The target is a plasmid stabilization protein from an unclassified Asticcacaulis.

Target sequence: MRVSLSAQAETSLEQIGDYIAQDSPRQAMIFIRKLRKAALALGNHPKAYPLIPRYEKYGHRRKPYGSYVIIYTVDGDHVVIDAILHSAQDYEILLFPNA

Starting nanobody, numbered sequentially along the chain: EVQLVESGGGVVQPGGSLRLSCAASGSTFSVYITAWYRQAPGKQRELVALIIGKRPIYSADSVKGRFTISRVNAKDTVYLQMNSLRPEDTALYYCYMDILSGGTEDDYWGQGTLVTVSS

Backbone model:
Amino acid sequence: MRVSLSAQAETSLEQIGDYIAQDSPRQAMIFIRKLRKAALALGNHPKAYPLIPRYEKYGHRRKPYGSYVIIYTVDGDHVVIDAILHSAQDYEILLFPNA
Amino acid sequence: EVQLVESGGGVVQPGGSLRLSCAASGSTFSVYITAWYRQAPGKQRELVALIIGKRPIYSADSVKGRFTISRVNAKDTVYLQMNSLRPEDTALYYCYMDILSGGTEDDYWGQGTLVTVSS
């Protein structure tokens, strides 16, 4: 199944890379490469991770990855990576501000 | 198959400028991480500048303020603008790309372009 990153997800990866690169640009490259690969691999098993509890009707799923979480949806014949967030963030407010 | 081709190297006097370019050739692919590295004689290869996505996120302290990495979105070409060149910038400069093609993600390196800064 085809996987694409939203503009928000691309911005998230850039910001995470920028944060890590303040300490180690080499580790930023390694981590971002692995994180992006993990997100793209969702096309192999798109429904393997659960819908966000109490917001199931919106169709967002979450995959943990270290201190981060990959938020994605399955849209017909492809996977959209909606956001990549730090696991300590309040996902409900960020994803569903008007719910 | 993807090939990286660097150009723009040469001999320049101290204080001069050069612009290196790196073009990725091939059919359908996407490039997410791009970088320039350099290796001076007798030294280890070092990271000079780095783009993740569309954002330049790192430049080595030794080149900060003098070198600028950039990428053209409509083309798979990465540039390194080098200003105020010094003799210690003399090195073989390599481009690096992390390229996704046909569902496979791999490291790609150019063969290098030589920059010589001498009076």

Every structure and binding effect here comes from computation, not measurement.

The first variant is Y58M, in the binder's CDR2, where the tyrosine rests against the target's P25. The predicted outcome for engagement of the target is a loss. With methionine there, the model cannot place the binder reliably. Proline stacks well against aromatic rings, and a flexible methionine probably makes a poor stand-in for that flat surface. The starting sequence remains the working design.

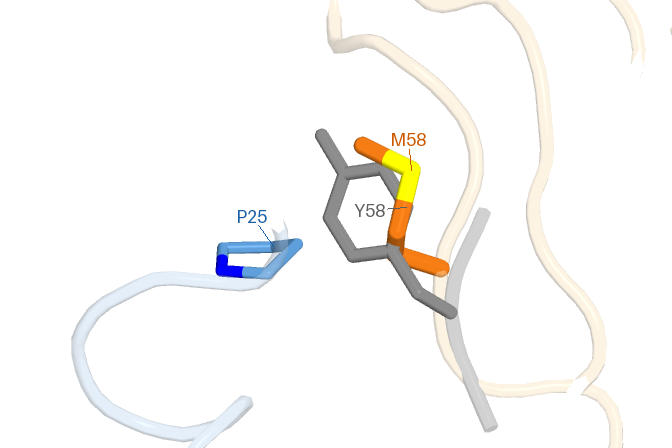
Y58M beside the target's P25, with the old side chain in gray, the new one in orange and target residues in blue. In every panel, a dashed line is a polar contact in that particular model; the discussion ignores those that don't recur across predictions.

Let's talk about R55I, also in CDR2. The binder's arginine lies against the target's E14 and forms a salt bridge with its D18. The substitution is predicted to hurt binding badly, and no trustworthy pose emerges. Isoleucine offers no charge to this acidic stretch of helix, and with the rest of the interface as it stands, the binder may depend on that pairing. The arginine stays.

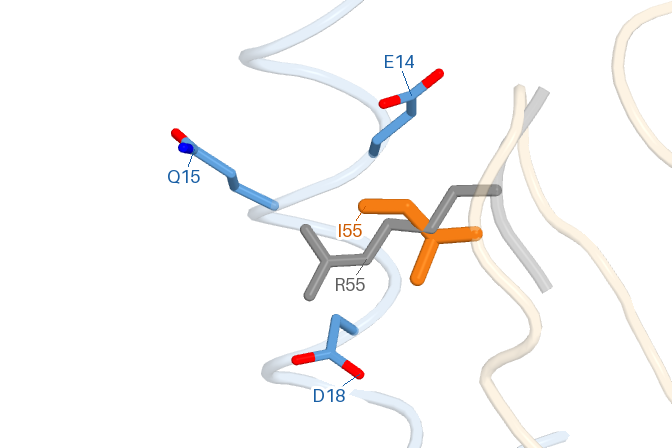
R55I, shown with the target's E14, Q15 and D18.

R55H puts histidine in place of the same arginine, the partner of the target's E14 and D18. The short version: likely much worse binding. The binder's placement is again uncertain. Histidine is polar, but it is shorter than arginine and mostly uncharged at neutral pH, so it probably cannot supply what arginine contributes to this particular design. The working design is unchanged.

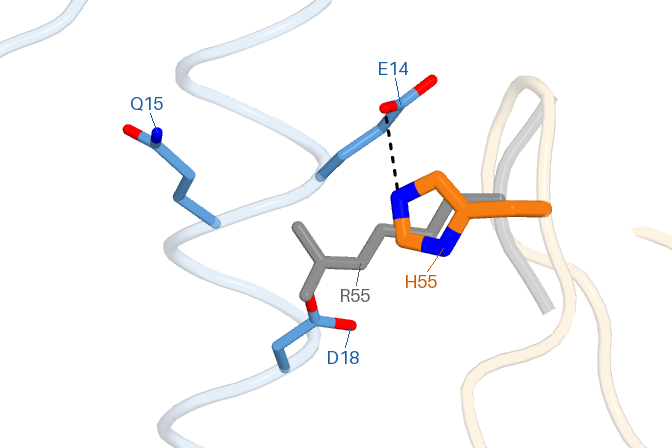
R55H near E14, Q15 and D18 of the target.

E105L moves to CDR3, where the binder's glutamate makes a salt bridge with the target's R36. A note on this one: it improves predicted affinity. The leucine settles against the target's K37, the binder's D98 takes over the pairing with R36, and the binder's I33 now touches the target's I32. Lysine and arginine have long hydrocarbon stems, so a greasy residue can suit a basic patch, especially when another acid is available to meet the charge. E105L joins the working design.

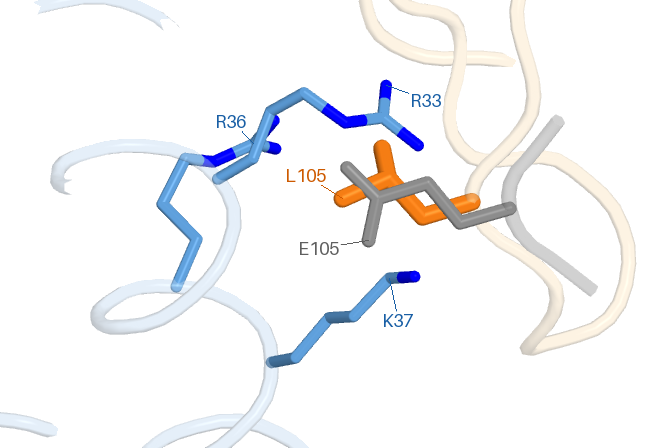
E105L with the target's R33, R36 and K37.

D98L changes that CDR3 aspartate, which now sits against the target's R33 and forms salt bridges with both R33 and R36. When binding is modelled for this variant, the result is a large loss relative to the working design. There is no dependable pose to inspect. A plausible reading is that leucine leaves the arginines without the compact, charged partner that fitted between them. D98 is kept.

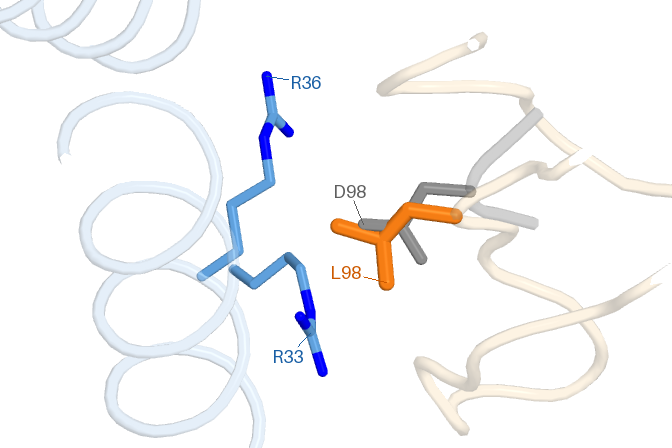
D98L alongside the target's R33 and R36.

D98R reverses the charge of the same aspartate, the binder's link to the target's R33 and R36. Compared with the working design, it produces far looser predicted binding, and the model cannot settle on a complex. A long, positive side chain aimed at other arginines probably brings both repulsion and crowding. This variant is set aside.

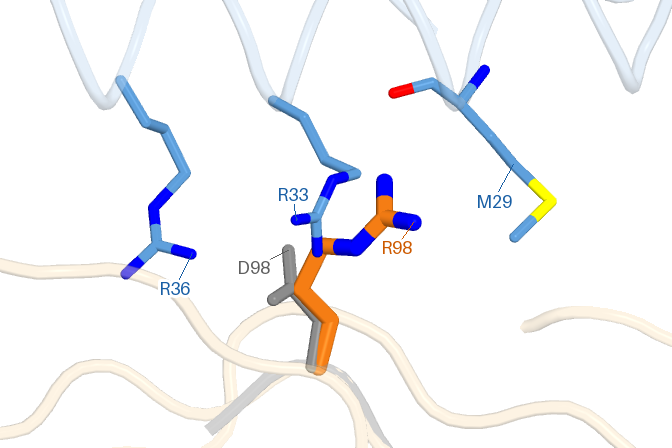
D98R, laid onto the earlier design's pose, with the target's M29, R33 and R36.

Back in CDR2, I52T replaces an isoleucine that nestles against the target's G17 and I32. The computed outcome for engagement is a large loss, with no reliable pose. Threonine keeps the branched shape but is smaller and carries a hydroxyl. Glycine leaves a hollow on a helix surface, and the spot between G17 and I32 likely needs a fully nonpolar side chain to fill it. The binder retains I52.

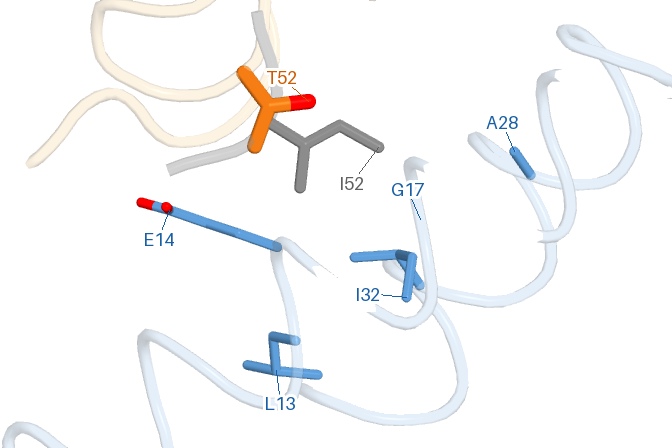
I52T among the target's L13, E14, G17, A28 and I32.

Now consider Y32F, in CDR1. The binder's tyrosine contacts the target's E10, L13, I32 and R36, and hydrogen bonds to the backbone of E10 and E14. The substitution is predicted to help binding. Phenylalanine gives up the hydrogen bonds but keeps the same packing partners, while the binder's L105 gains a backbone hydrogen bond to the target's R33. The ring seems to be what matters. Burying a hydroxyl costs it its contacts with water, and a helical backbone that already has its own hydrogen bonds may offer little in return. Y32F is carried forward with E105L.

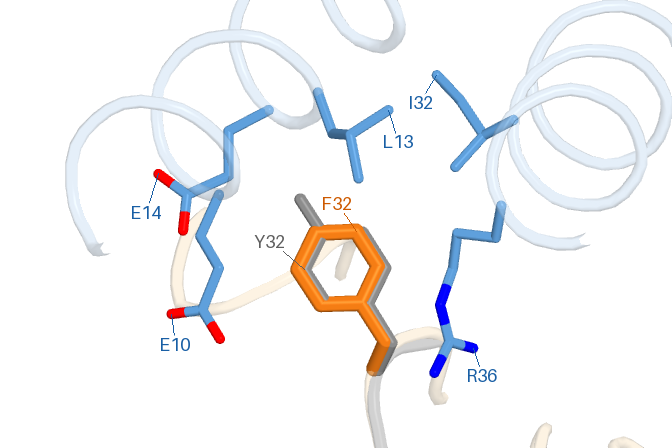
Y32F surrounded by the target's E10, L13, E14, I32 and R36.

D107E lengthens a CDR3 acid that forms a salt bridge with the target's R33. The short version: likely better binding. The glutamate lies against R33 instead of making that salt bridge, and the binder's D98 gains packing against R33 while losing its salt bridge to R36. The extra methylene may allow a snugger fit around R33, though the contacts alone don't explain the gain. D107E enters the working design.

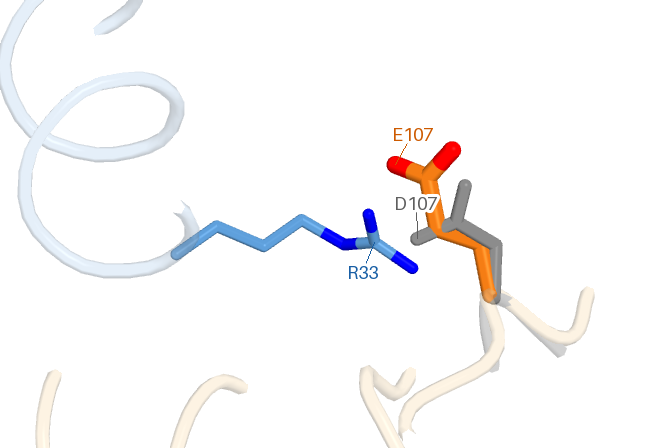
D107E next to the target's R33.

S30D adds a negative charge in CDR1, at a serine that has no consistent contact with the target. The note here is that predicted affinity stays about as it is. The aspartate does form a salt bridge with the target's R36. At the edge of an interface, though, water competes for both charges, so the net benefit may be small. The working design keeps its serine.

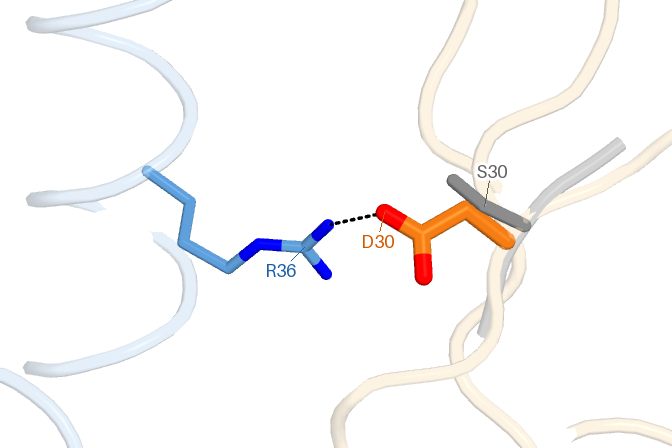
S30D with the target's R36.

K54R swaps one basic residue for another in CDR2, where the lysine's contact is a backbone hydrogen bond to the target's E14. Modelled binding for this variant comes out at rough parity with the working design. Arginine preserves that bond and adds a salt bridge to E14 and a hydrogen bond to the target's T11. These additions may only just repay the cost of holding a long, flexible side chain still. K54 stays.

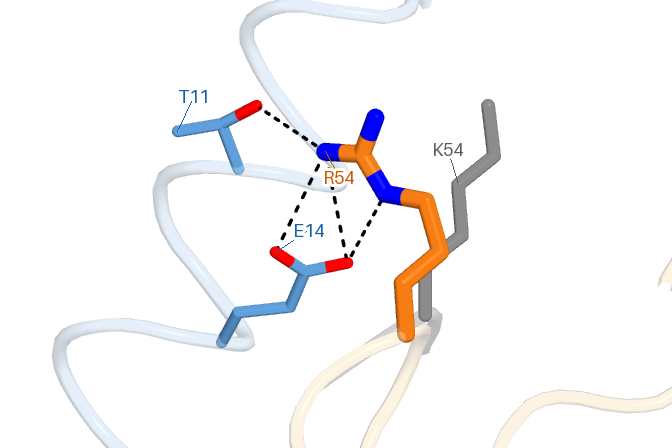
K54R beside the target's T11 and E14.

L100Y puts an aromatic ring in CDR3, replacing a leucine that leans on the target's L40. Against the working design, it produces roughly equivalent predicted binding. Tyrosine also leans on L40. Elsewhere, the binder's S30 hydrogen bonds to the target's R36 and its I33 touches the target's R33, while its L105 loses contact with R36. The larger ring seems to reshuffle contacts without improving the overall fit, and it is not adopted.

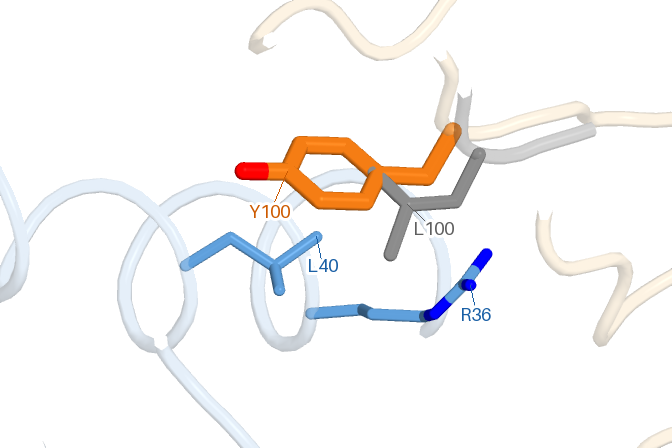
L100Y with the target's R36 and L40.

D98E keeps the charge at binder position 98 and adds a methylene. The aspartate at this point both packs against the target's R33 and forms a salt bridge with it. The predicted outcome for engagement is a large loss. Yet glutamate keeps those contacts and adds a salt bridge to R36, and the binder's E107 gains one to R33. The contacts don't account for the drop. Taken with the leucine and arginine variants, it suggests that this position needs aspartate's short reach as well as its charge, so D98 remains.

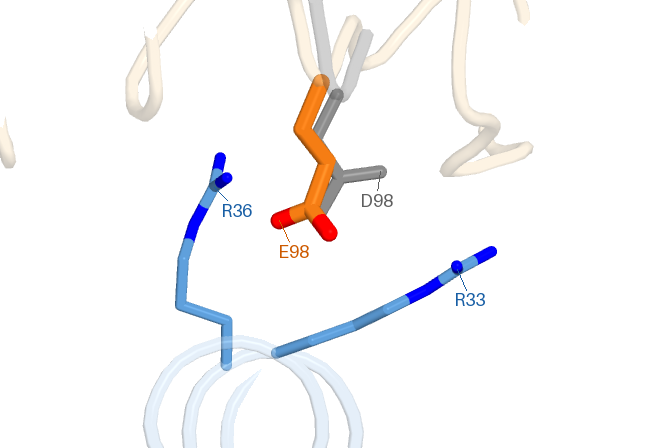
D98E near the target's R33 and R36.

Let's talk about K54Q, which removes the charge from the CDR2 lysine whose backbone hydrogen bonds to the target's E14. It is not predicted to change binding appreciably. Glutamine makes the same backbone bond. Since lysine, arginine and glutamine all fare alike, the main chain probably does the useful work here. The working design stays as it is.

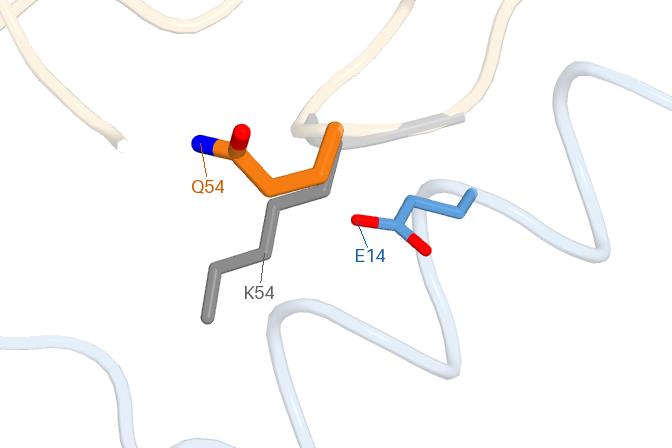
K54Q next to the target's E14.

Y58W enlarges the CDR2 ring that rests on the target's P25. The short version: likely no real change. Tryptophan sits on the proline just as tyrosine does. Alongside the methionine result, this suggests that P25 wants an aromatic face and has little use for a bigger one. Y58 is retained.

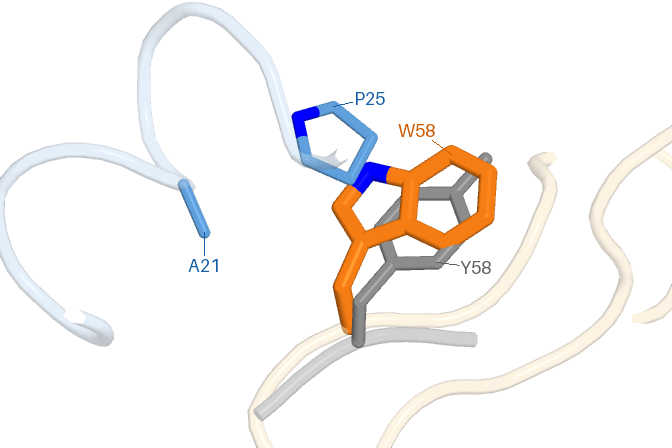
Y58W with the target's A21 and P25.

L100I changes the branching of the CDR3 leucine that touches the target's L40. Worth noting: it leaves predicted affinity about where it was. Isoleucine reaches the target's R36 as well as L40, and the binder's D98 gains a salt bridge and a backbone hydrogen bond to R36. Meanwhile the binder's L105 trades its backbone hydrogen bond to the target's R33 for packing against it. Several hydrophobic shapes seem able to cover L40 equally well, and leucine stays.

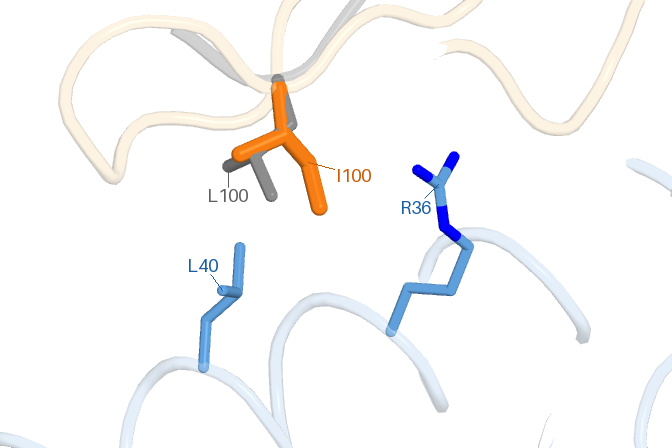
L100I beside the target's R36 and L40.

F32Y restores the hydroxyl to the CDR1 ring, which now packs among the target's E10, L13, I32 and R36. When binding is computed, the result is a loss relative to the working design. Tyrosine hydrogen bonds to the backbone of E10 but no longer packs against that residue, though it keeps the other partners. This agrees with the earlier swap in the opposite direction: the hydroxyl appears to cost more than its bonding returns. F32 is kept.

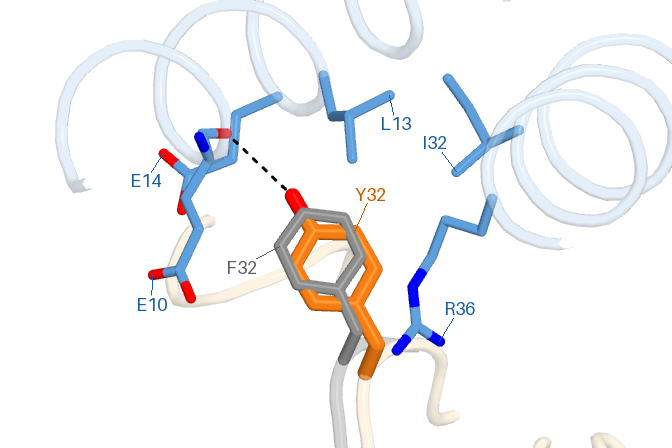
F32Y among the target's E10, L13, E14, I32 and R36.

R55H comes up again, this time in a binder carrying Y32F, E105L and D107E. The arginine lies against the target's E14 and D18 and forms a salt bridge with D18. Compared with the working design, histidine produces about equivalent predicted binding. It only grazes E14, while the binder's F32 picks up contact with E14 and its I52 with the target's A28. The same substitution caused a large predicted loss in the starting design, so the improved interface may now hold its pose without this salt bridge. With nothing gained, R55 stays.

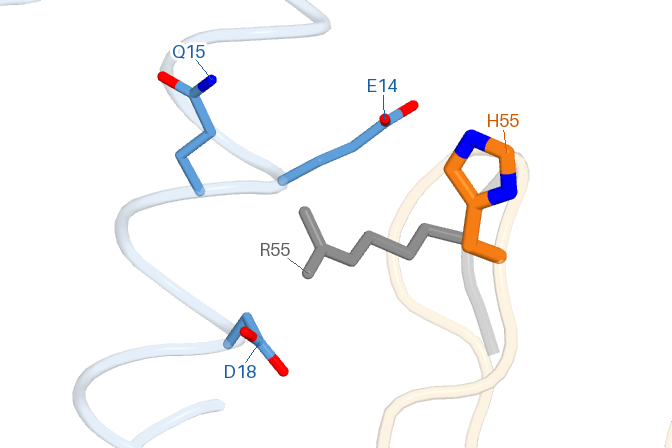
R55H in the updated binder, with the target's E14, Q15 and D18.

R55L tries a nonpolar residue in place of that arginine and its contacts with the target's E14 and D18. The predicted outcome for engagement is essentially no change. Leucine rests on E14 and loses D18 altogether. This supports the idea that the charge has become dispensable, although isoleucine was tried only in the starting design, so the two nonpolar residues can't be compared directly. The working design keeps R55.

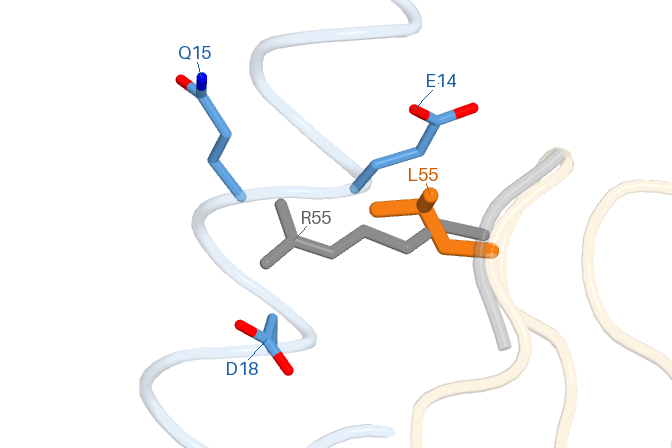
R55L with the target's E14, Q15 and D18.

The best design overall carries Y32F, E105L and D107E. It is predicted to bind far better than the start, and its interface is modelled with confidence.

Final sequence: EVQLVESGGGVVQPGGSLRLSCAASGSTFSVFITAWYRQAPGKQRELVALIIGKRPIYSADSVKGRFTISRVNAKDTVYLQMNSLRPEDTALYYCYMDILSGGTLDEYWGQGTLVTVSS

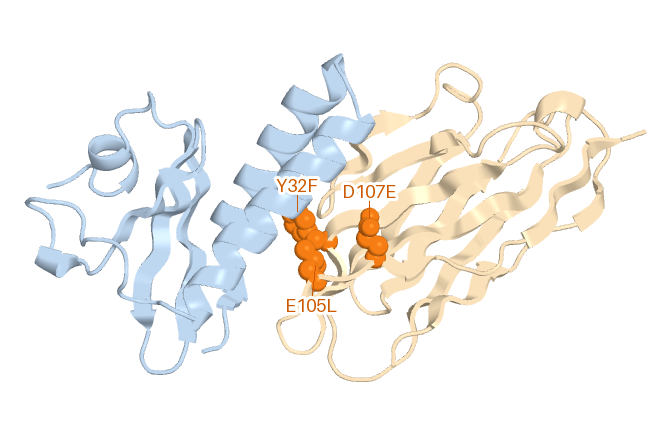
The final complex, with the target in pale blue, the binder in pale orange and the side chains that differ from the start as orange spheres.

What the predictions favor on this helical surface is nonpolar packing combined with a precisely placed acid. The binder should have phenylalanine at position 32, against the target's E10, L13, I32 and R36, and isoleucine at 52, against the target's I32. An aromatic ring at 58, either tyrosine or tryptophan, suits the target's P25. The binder's I33, L47, L50, I57 and Y96 complete the packing around the target's D18, A21, P25, M29 and I32, though none of them was varied.

On the target's basic side, the predictions favor aspartate at binder position 98, paired with R33, and glutamate at 107, lying against that same arginine. Leucine at 105 does better than glutamate and ends up covering the target's R36 and L40. Binder position 100 accepts leucine, isoleucine or tyrosine, and 54 accepts lysine, arginine or glutamine. Arginine at 55, facing the target's D18, is the safe choice, since it appears important in the starting design and replaceable in the improved one.

The changes to avoid are a hydroxyl on the binder's ring at 32, threonine at 52, methionine at 58 and replacing D98, even with glutamate. Extra salt bridges from binder positions 30 and 54 bring no clear predicted gain, so a new polar contact is not in itself a sign of a better design.